The target is acylphosphatase.

Target sequence: MIEETKRVHVIVEGRVQGVFFRAFTRDAAVNLGLSGWVRNQPNGSVEAIVEGEKTAVEKMLQWFYQGSPNSIVEKVHTTEESPAGDSSTFEIHYY

Starting nanobody, numbered sequentially along its chain: QVQLQESGGGLVQAGGSLRLSCAASGFTFSNGLMGWYRQAPGKEREFVAWINRVGAELYADSVKGRFTISRDNAKNTVYLQMNSLKPEDTAVYYCARYEGFGPFAPIYWGQGTQVTVSS

Co-folded model of the target and the binder:
């Protein structure tokens, strides 16, 4: 049995800053056993890298369309990348 | 309690179209993700599409460009327009509601409606 690992670069647009979006993202990722990071971008969007087991990554991508309770998610852009295995945790970045 | 009722399934030839509807009740329809999954005989239920409360759409790669999800919040109804149907789209299609804001929030399912695409 081979467990497939996926890595996805995500950009989320909408009302996604100032609404605890990054904290909910980290909590969702940790609960799914995913690694990576999330940060605010200067243009008002949220950027994330999500890596882990294929099914967990797919659930995380679905979660991004729901977002945090006070957020409004208008667009989600995803780009699949080759798995890097470069983190064992999920962190909020501030840059 | 969440209640979801699908309609619009049937038999169609390859290349044809169908429009599925899902009437929803028992929750605040406008606040959550609504969508569609499908299950072919002997296979696991698989994701087809989600639409969020402001109309952002997510599709499985296998249906992107051929299927369109939409919602009508005034009628508490979600739709799936299926174009360019292929025999591999044959499945029971389930309306789905993602209830909550966590990654393990429950998904509520409808009864399912059969779609059969003949070659």
């Amino acid at each position: 049995m081979i467990e497939e690992t996926k890595r996805v670069h995500v950009i989320v647009e909408g009302r996604v800053q100032g609404v605890f979006f990054r904290a909910f993202t980290r909590d969702a990722a940790v609960n799914l056993g995913l690694s990576g990071w999330v940060r605010n971008q200067p243009n008002g969007s949220v950027e994330a890298i999500v890596e882990g087991e294929k099914t967990a990554v797919e659930k995380m991508l679905q979660w991004f369309y729901q977002g945090s309770p006070n957020s409004i998610v208008e667009k989600v852009h995803t780009t699949e990348e080759s798995p890097a295995g470069d983190s064992s945790t999920f962190e909020i970045h501030y840059y | 309690q969440v209640q979801l009722q699908e309609s619009g399934g049937g038999l169609v030839q390859a290349g044809g179209s169908l429009r599925l509807s899902c009437a929803a009740s028992g929750f605040t329809f406008s606040n959550g993700l609504m969508g569609w999954y499908r299950q072919a005989p002997g296979k696991e239920r698989e994701f087809v599409a989600w639409i969020n409360r402001v109309g952002a759409e997510l599709y499985a790669d296998s249906v992107k460009g051929r299927f369109t999800i939409s919602r009508d919040n005034a009628k508490n109804t979600v739709y799936l327009q299926m174009n360019s149907l292929k025999p591999e789209d044959t499945a029971v299609y389930y309306c789905a509601r993602y209830e909550g804001f966590g990654p393990f929030a429950p998904i509520y399912w409808g009864q399912g409606t059969q779609v059969t695409v003949s070659s």

All structures and outcomes here are computed rather than measured, so real binding may differ.

The first candidate, P103→M in the binder's CDR3, scores far below the starting design, which serves as the initial baseline. P103 rests against A28 and L32 on a target helix, whereas the methionine version cannot be placed on the target with confidence. Proline is compact and restricts the backbone, so a long, flexible replacement may spoil both the fit and the loop's shape.

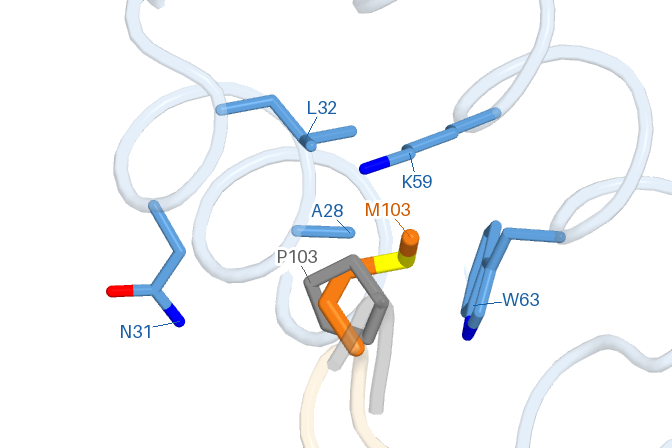
P103→M is shown with the old side chain gray, the new one orange, and target residues including A28, L32 and W63 blue. The close-ups each come from a single predicted structure, whose polar contacts are dashed; a bond that most other predictions lack is treated as absent in the text.

L33→N, in CDR1, is predicted to be very damaging. The leucine lies against target Y65 and Q66, and with asparagine no reliable complex emerges. The two side chains are similar in size, which suggests that this spot needs a nonpolar surface.

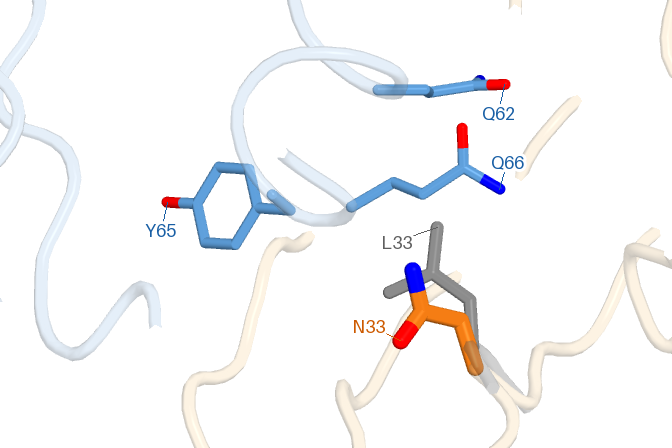
L33→N appears beside target Q62, Y65 and Q66.

With F101→E in CDR3, predicted binding is much weaker. F101 touches target Q66, S68 and P69 and hydrogen bonds through its backbone to target W63. The glutamate version has no dependable binding mode, plausibly because it replaces a broad ring with a charge that is costly to bury.

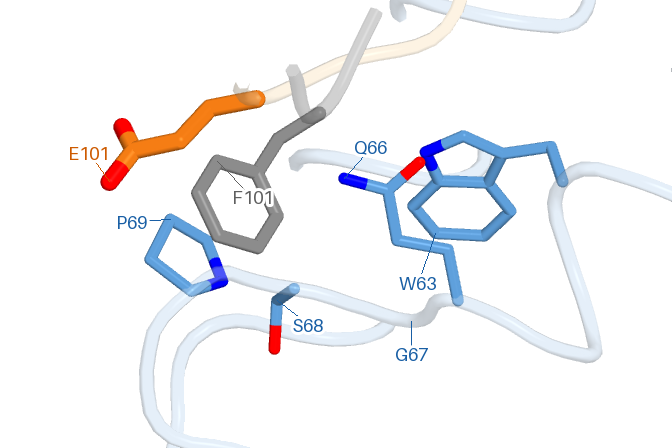
F101→E is drawn with target W63 and Q66 through P69.

The CDR2 substitution E57→V is predicted to be tolerated, with no gain, so the baseline stays. Both residues hydrogen bond to target Y65 through their backbone. A main-chain bond can survive a large change in side-chain chemistry, which probably explains the indifference.

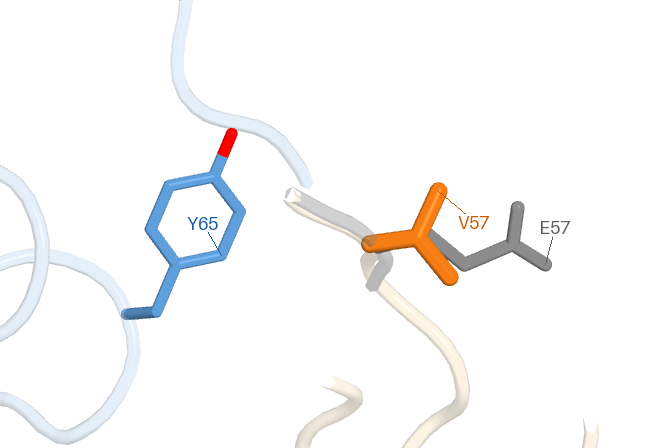
E57→V is shown next to target Y65.

N52→R, also in CDR2, scores far below the baseline. N52 hydrogen bonds to the backbone of target Y65 and V73, and arginine leaves the binder's placement uncertain. Backbone partners have little freedom to adjust, so the short amide likely offers a geometry that a larger side chain cannot match.

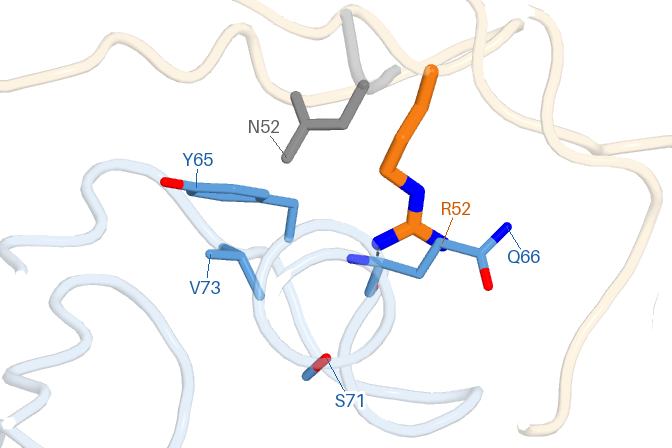
N52→R sits among target Y65, Q66, S71 and V73.

G102→S in CDR3 is predicted to be advantageous and is carried into the baseline. Serine, like glycine, only grazes target W63. The gains lie elsewhere: the backbone of binder N31 now hydrogen bonds to target Q66, and binder F101 reaches target F24. Serine allows fewer backbone conformations than glycine, so it may help indirectly by settling the loop.

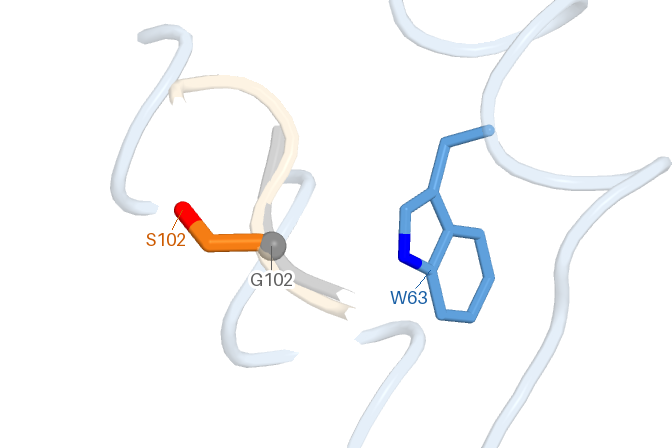
G102→S is shown near target W63.

V54→A in CDR2 scores level with the new baseline and is not kept. Valine contacts I72 on a target strand, while alanine contacts nearby E74 instead. The exchange appears to be even, suggesting that valine's extra bulk is dispensable.

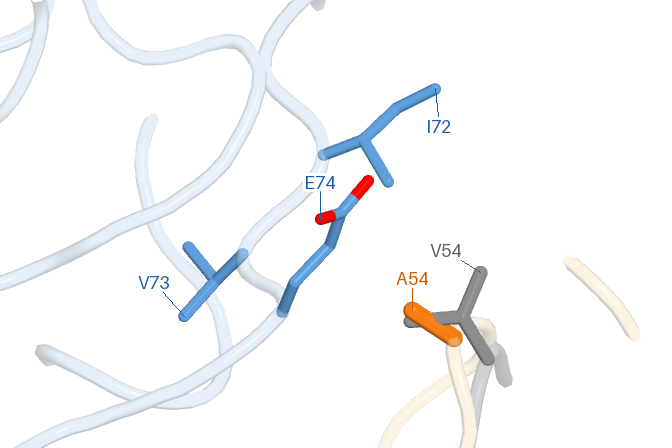
V54→A appears alongside target I72, V73 and E74.

Predicted binding is much weaker for N52→Y. Where asparagine bonds to the main chain of target Y65 and V73, tyrosine yields no trustworthy arrangement of the two proteins. Tyrosine and arginine can both form hydrogen bonds, so the requirement here seems to include asparagine's size and reach.

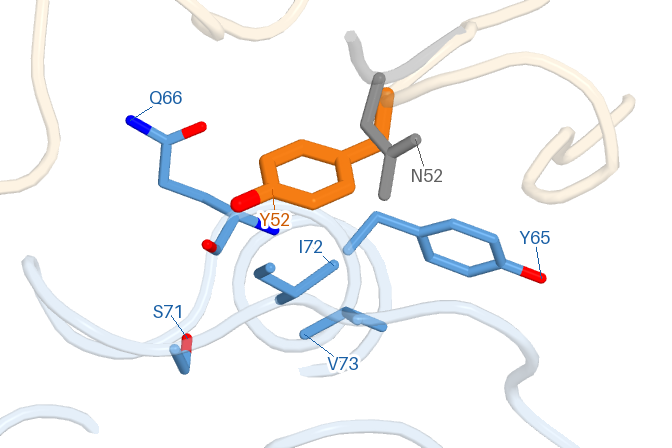
N52→Y is laid onto the earlier design's pose, near target Y65, Q66 and S71 through V73.

The next candidate, F104→Y in CDR3, is predicted to be neutral and leaves the baseline unchanged. The ring still lies against target N31 and L32, and tyrosine adds a hydrogen bond to the backbone of target N31. Such a bond need not bring a net gain, since its partners may give up equally good bonds to water.

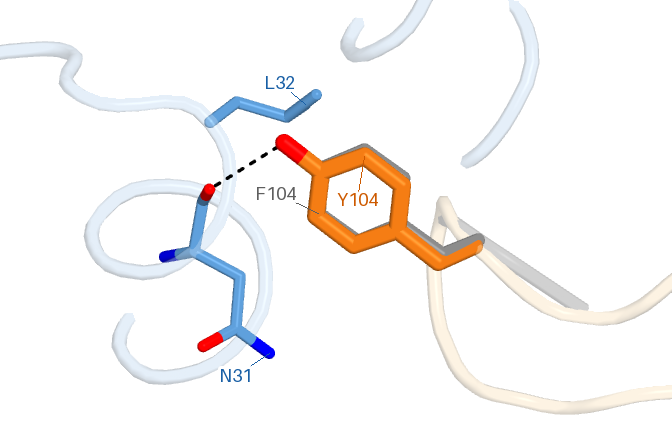
F104→Y is drawn beside target N31 and L32.

F101→I scores far below the baseline. Isoleucine keeps the backbone bond to target W63 and the contacts with F24 and P69, but loses target Q66 and S68. Binder L58 also parts from target Q62. Being hydrophobic is evidently not enough, and a side chain that branches close to the backbone may fit poorly where a flat ring lies well.

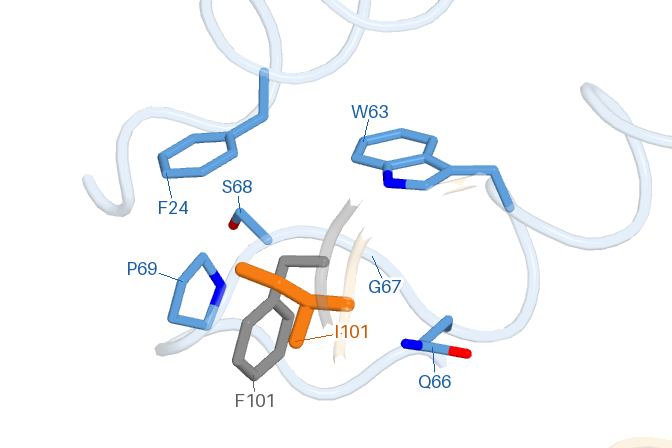
F101→I is shown with target F24, W63 and Q66 through P69.

In CDR2, A56→K is predicted to be severely damaging. Alanine's methyl group sits against target Y65, and the lysine variant finds no convincing docked position. There may be too little room beside the target ring for a long, charged side chain.

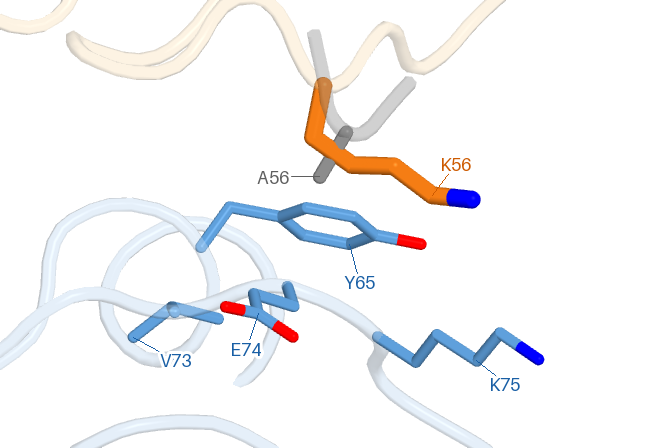
A56→K appears near target Y65, V73, E74 and K75.

L58→W, further along CDR2, makes predicted binding much weaker. Leucine touches target Q62 and Y65, whereas tryptophan touches L61 and Y65. Other binder residues respond: A56 trades target Y65 for E74, and Y98 picks up target Q62. The large indole seems to disturb the fit around this helix by more than the new contacts repay.

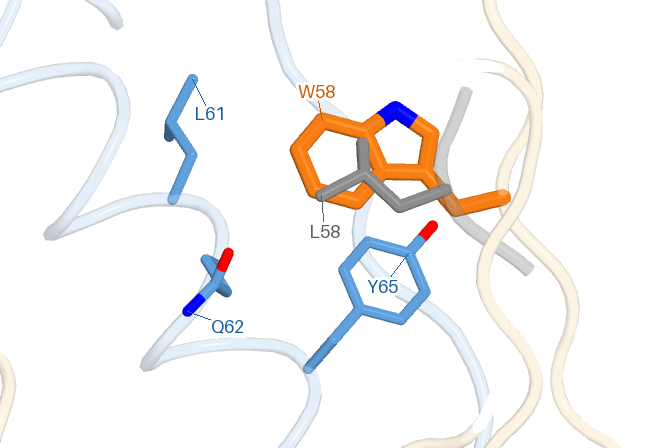
L58→W is drawn against target L61, Q62 and Y65.

N31→T, in the binder's CDR1, is predicted to be tolerated but is not adopted. The backbone hydrogen bond to target Q66 gives way to a marginal contact. That bond appeared with G102→S, and losing it at no clear cost suggests it was not the main source of that improvement.

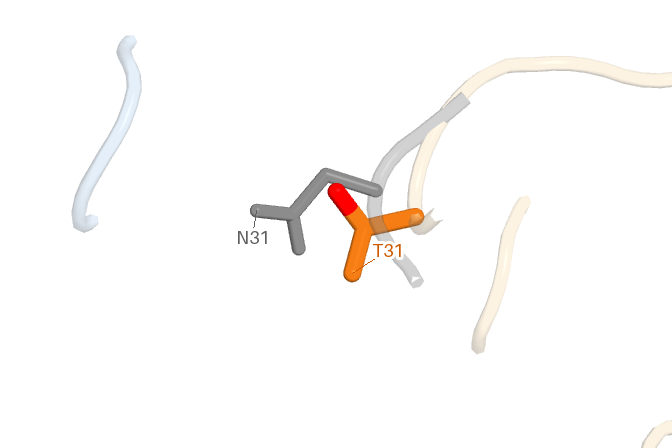
The binder's N31→T is shown with no target residue close enough to draw.

With F104→L, predicted binding is stronger, and the substitution joins G102→S in the baseline. Leucine keeps contact with target N31 but lets go of L32. Elsewhere, binder framework residue F47 meets target Q62, while binder N31 loses its backbone bond to target Q66. A smaller side chain may let the binder seat better overall, though the local contacts alone do not explain the gain.

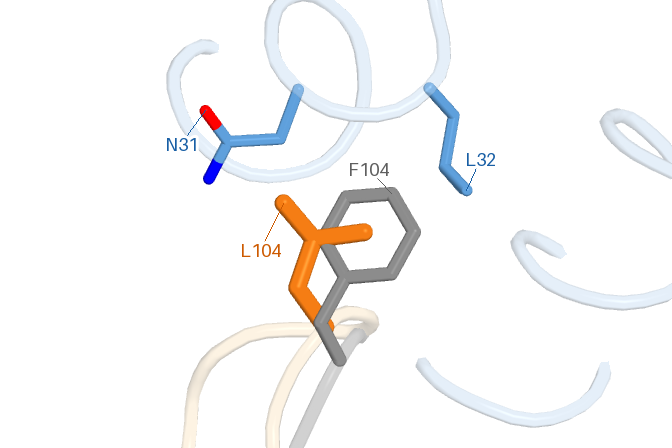
F104→L appears next to target N31 and L32.

F101→A scores below this baseline. Alanine retains target F24 and the backbone bond to W63 but gives up Q66, S68 and P69, and binder F47 loses target Q62. The ring's broad coverage again seems to matter. The penalty is milder than for isoleucine, perhaps because a small residue is easier to accommodate than an ill-shaped one, although the baselines differ.

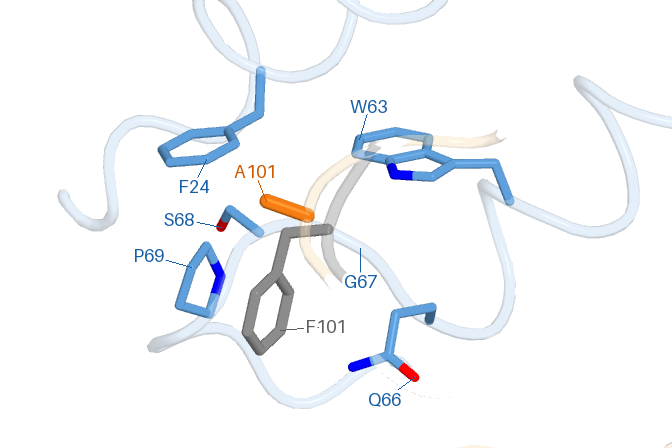
F101→A is drawn among target F24, W63 and Q66 through P69.

Y98→Q in CDR3 leaves predicted binding about the same, and tyrosine stays. Y98 leans on target Q66, while glutamine makes no persistent contact with the target. A residue can therefore sit at the interface and apparently contribute little.

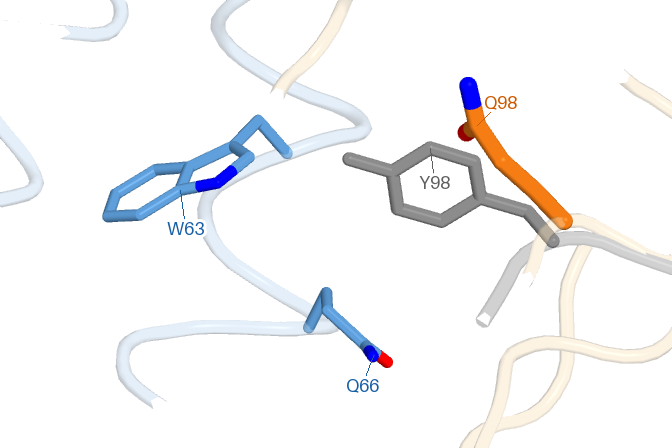
Y98→Q is shown with target W63 and Q66.

W50→L in CDR2 scores above the baseline and is carried forward. Tryptophan both touches and hydrogen bonds to target Q62. Leucine cannot make that bond, but it nestles against target Y65 as well as Q62. A better nonpolar fit along the helix appears to outweigh the lost polar contact.

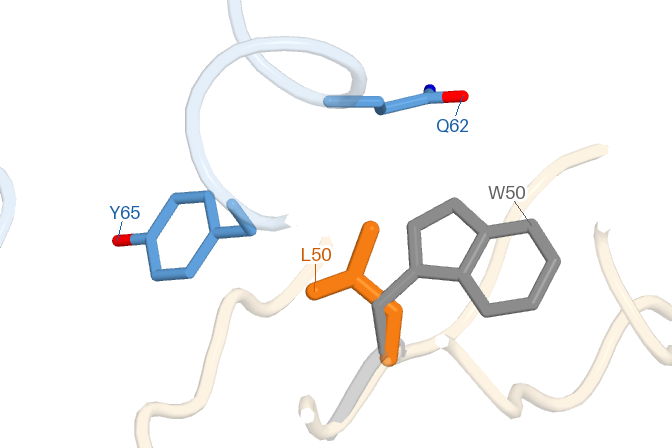
W50→L appears beside target Q62 and Y65.

L104→W is predicted to be damaging, so leucine remains. Both side chains contact target N31, and the contacts offer no clear explanation. Since phenylalanine also scores below leucine, and tyrosine only matches phenylalanine, this position seems to prefer a moderate aliphatic side chain to an aromatic one.

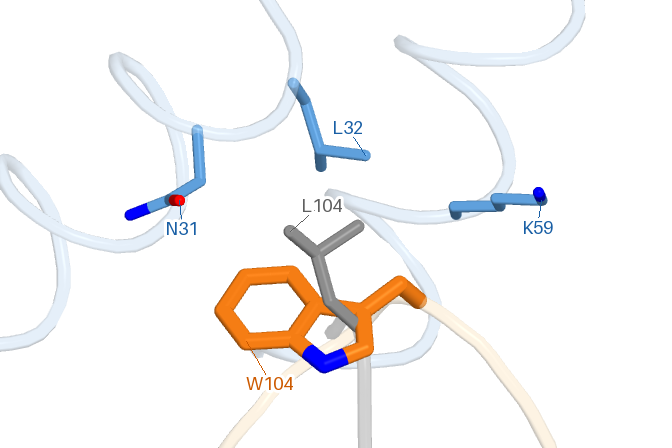
L104→W is drawn near target N31, L32 and K59.

The best design overall is W50→L/G102→S/F104→L, which scores far above the starting nanobody and has a confidently predicted interface.

Its sequence: QVQLQESGGGLVQAGGSLRLSCAASGFTFSNGLMGWYRQAPGKEREFVALINRVGAELYADSVKGRFTISRDNAKNTVYLQMNSLKPEDTAVYYCARYEGFSPLAPIYWGQGTQVTVSS

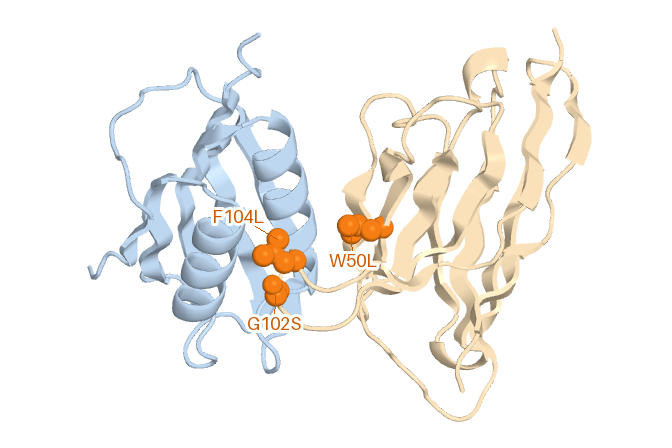
The whole final complex shows the target in pale blue and the binder in pale orange, with the side chains of W50→L/G102→S/F104→L as orange spheres.

The predictions favor a binder that covers the target helix bearing Q62, Y65 and Q66 with modestly sized nonpolar side chains: leucine at binder positions 33, 50 and 58, and alanine at 56. Binder framework residues Y37 and F47 also engage target Q62, and the backbone of binder G100 bonds to target Q66, though none of these is tested by substitution. Binder position 52 is best served by a short asparagine that hydrogen bonds to the backbone of target Y65 and V73.

In CDR3, the predictions favor phenylalanine at 101, spanning target F24, Q66, S68 and P69. It is followed by serine at 102, proline at 103 against target A28, L32 and W63, and leucine at 104 against target N31. Binder positions 31, 54, 57 and 98 each tolerate the one replacement tried. The changes to avoid in the binder are a polar residue at 33, long or bulky side chains at 52, 56 and 58, loss of the ring at 101 or the proline at 103, and aromatic bulk at 104.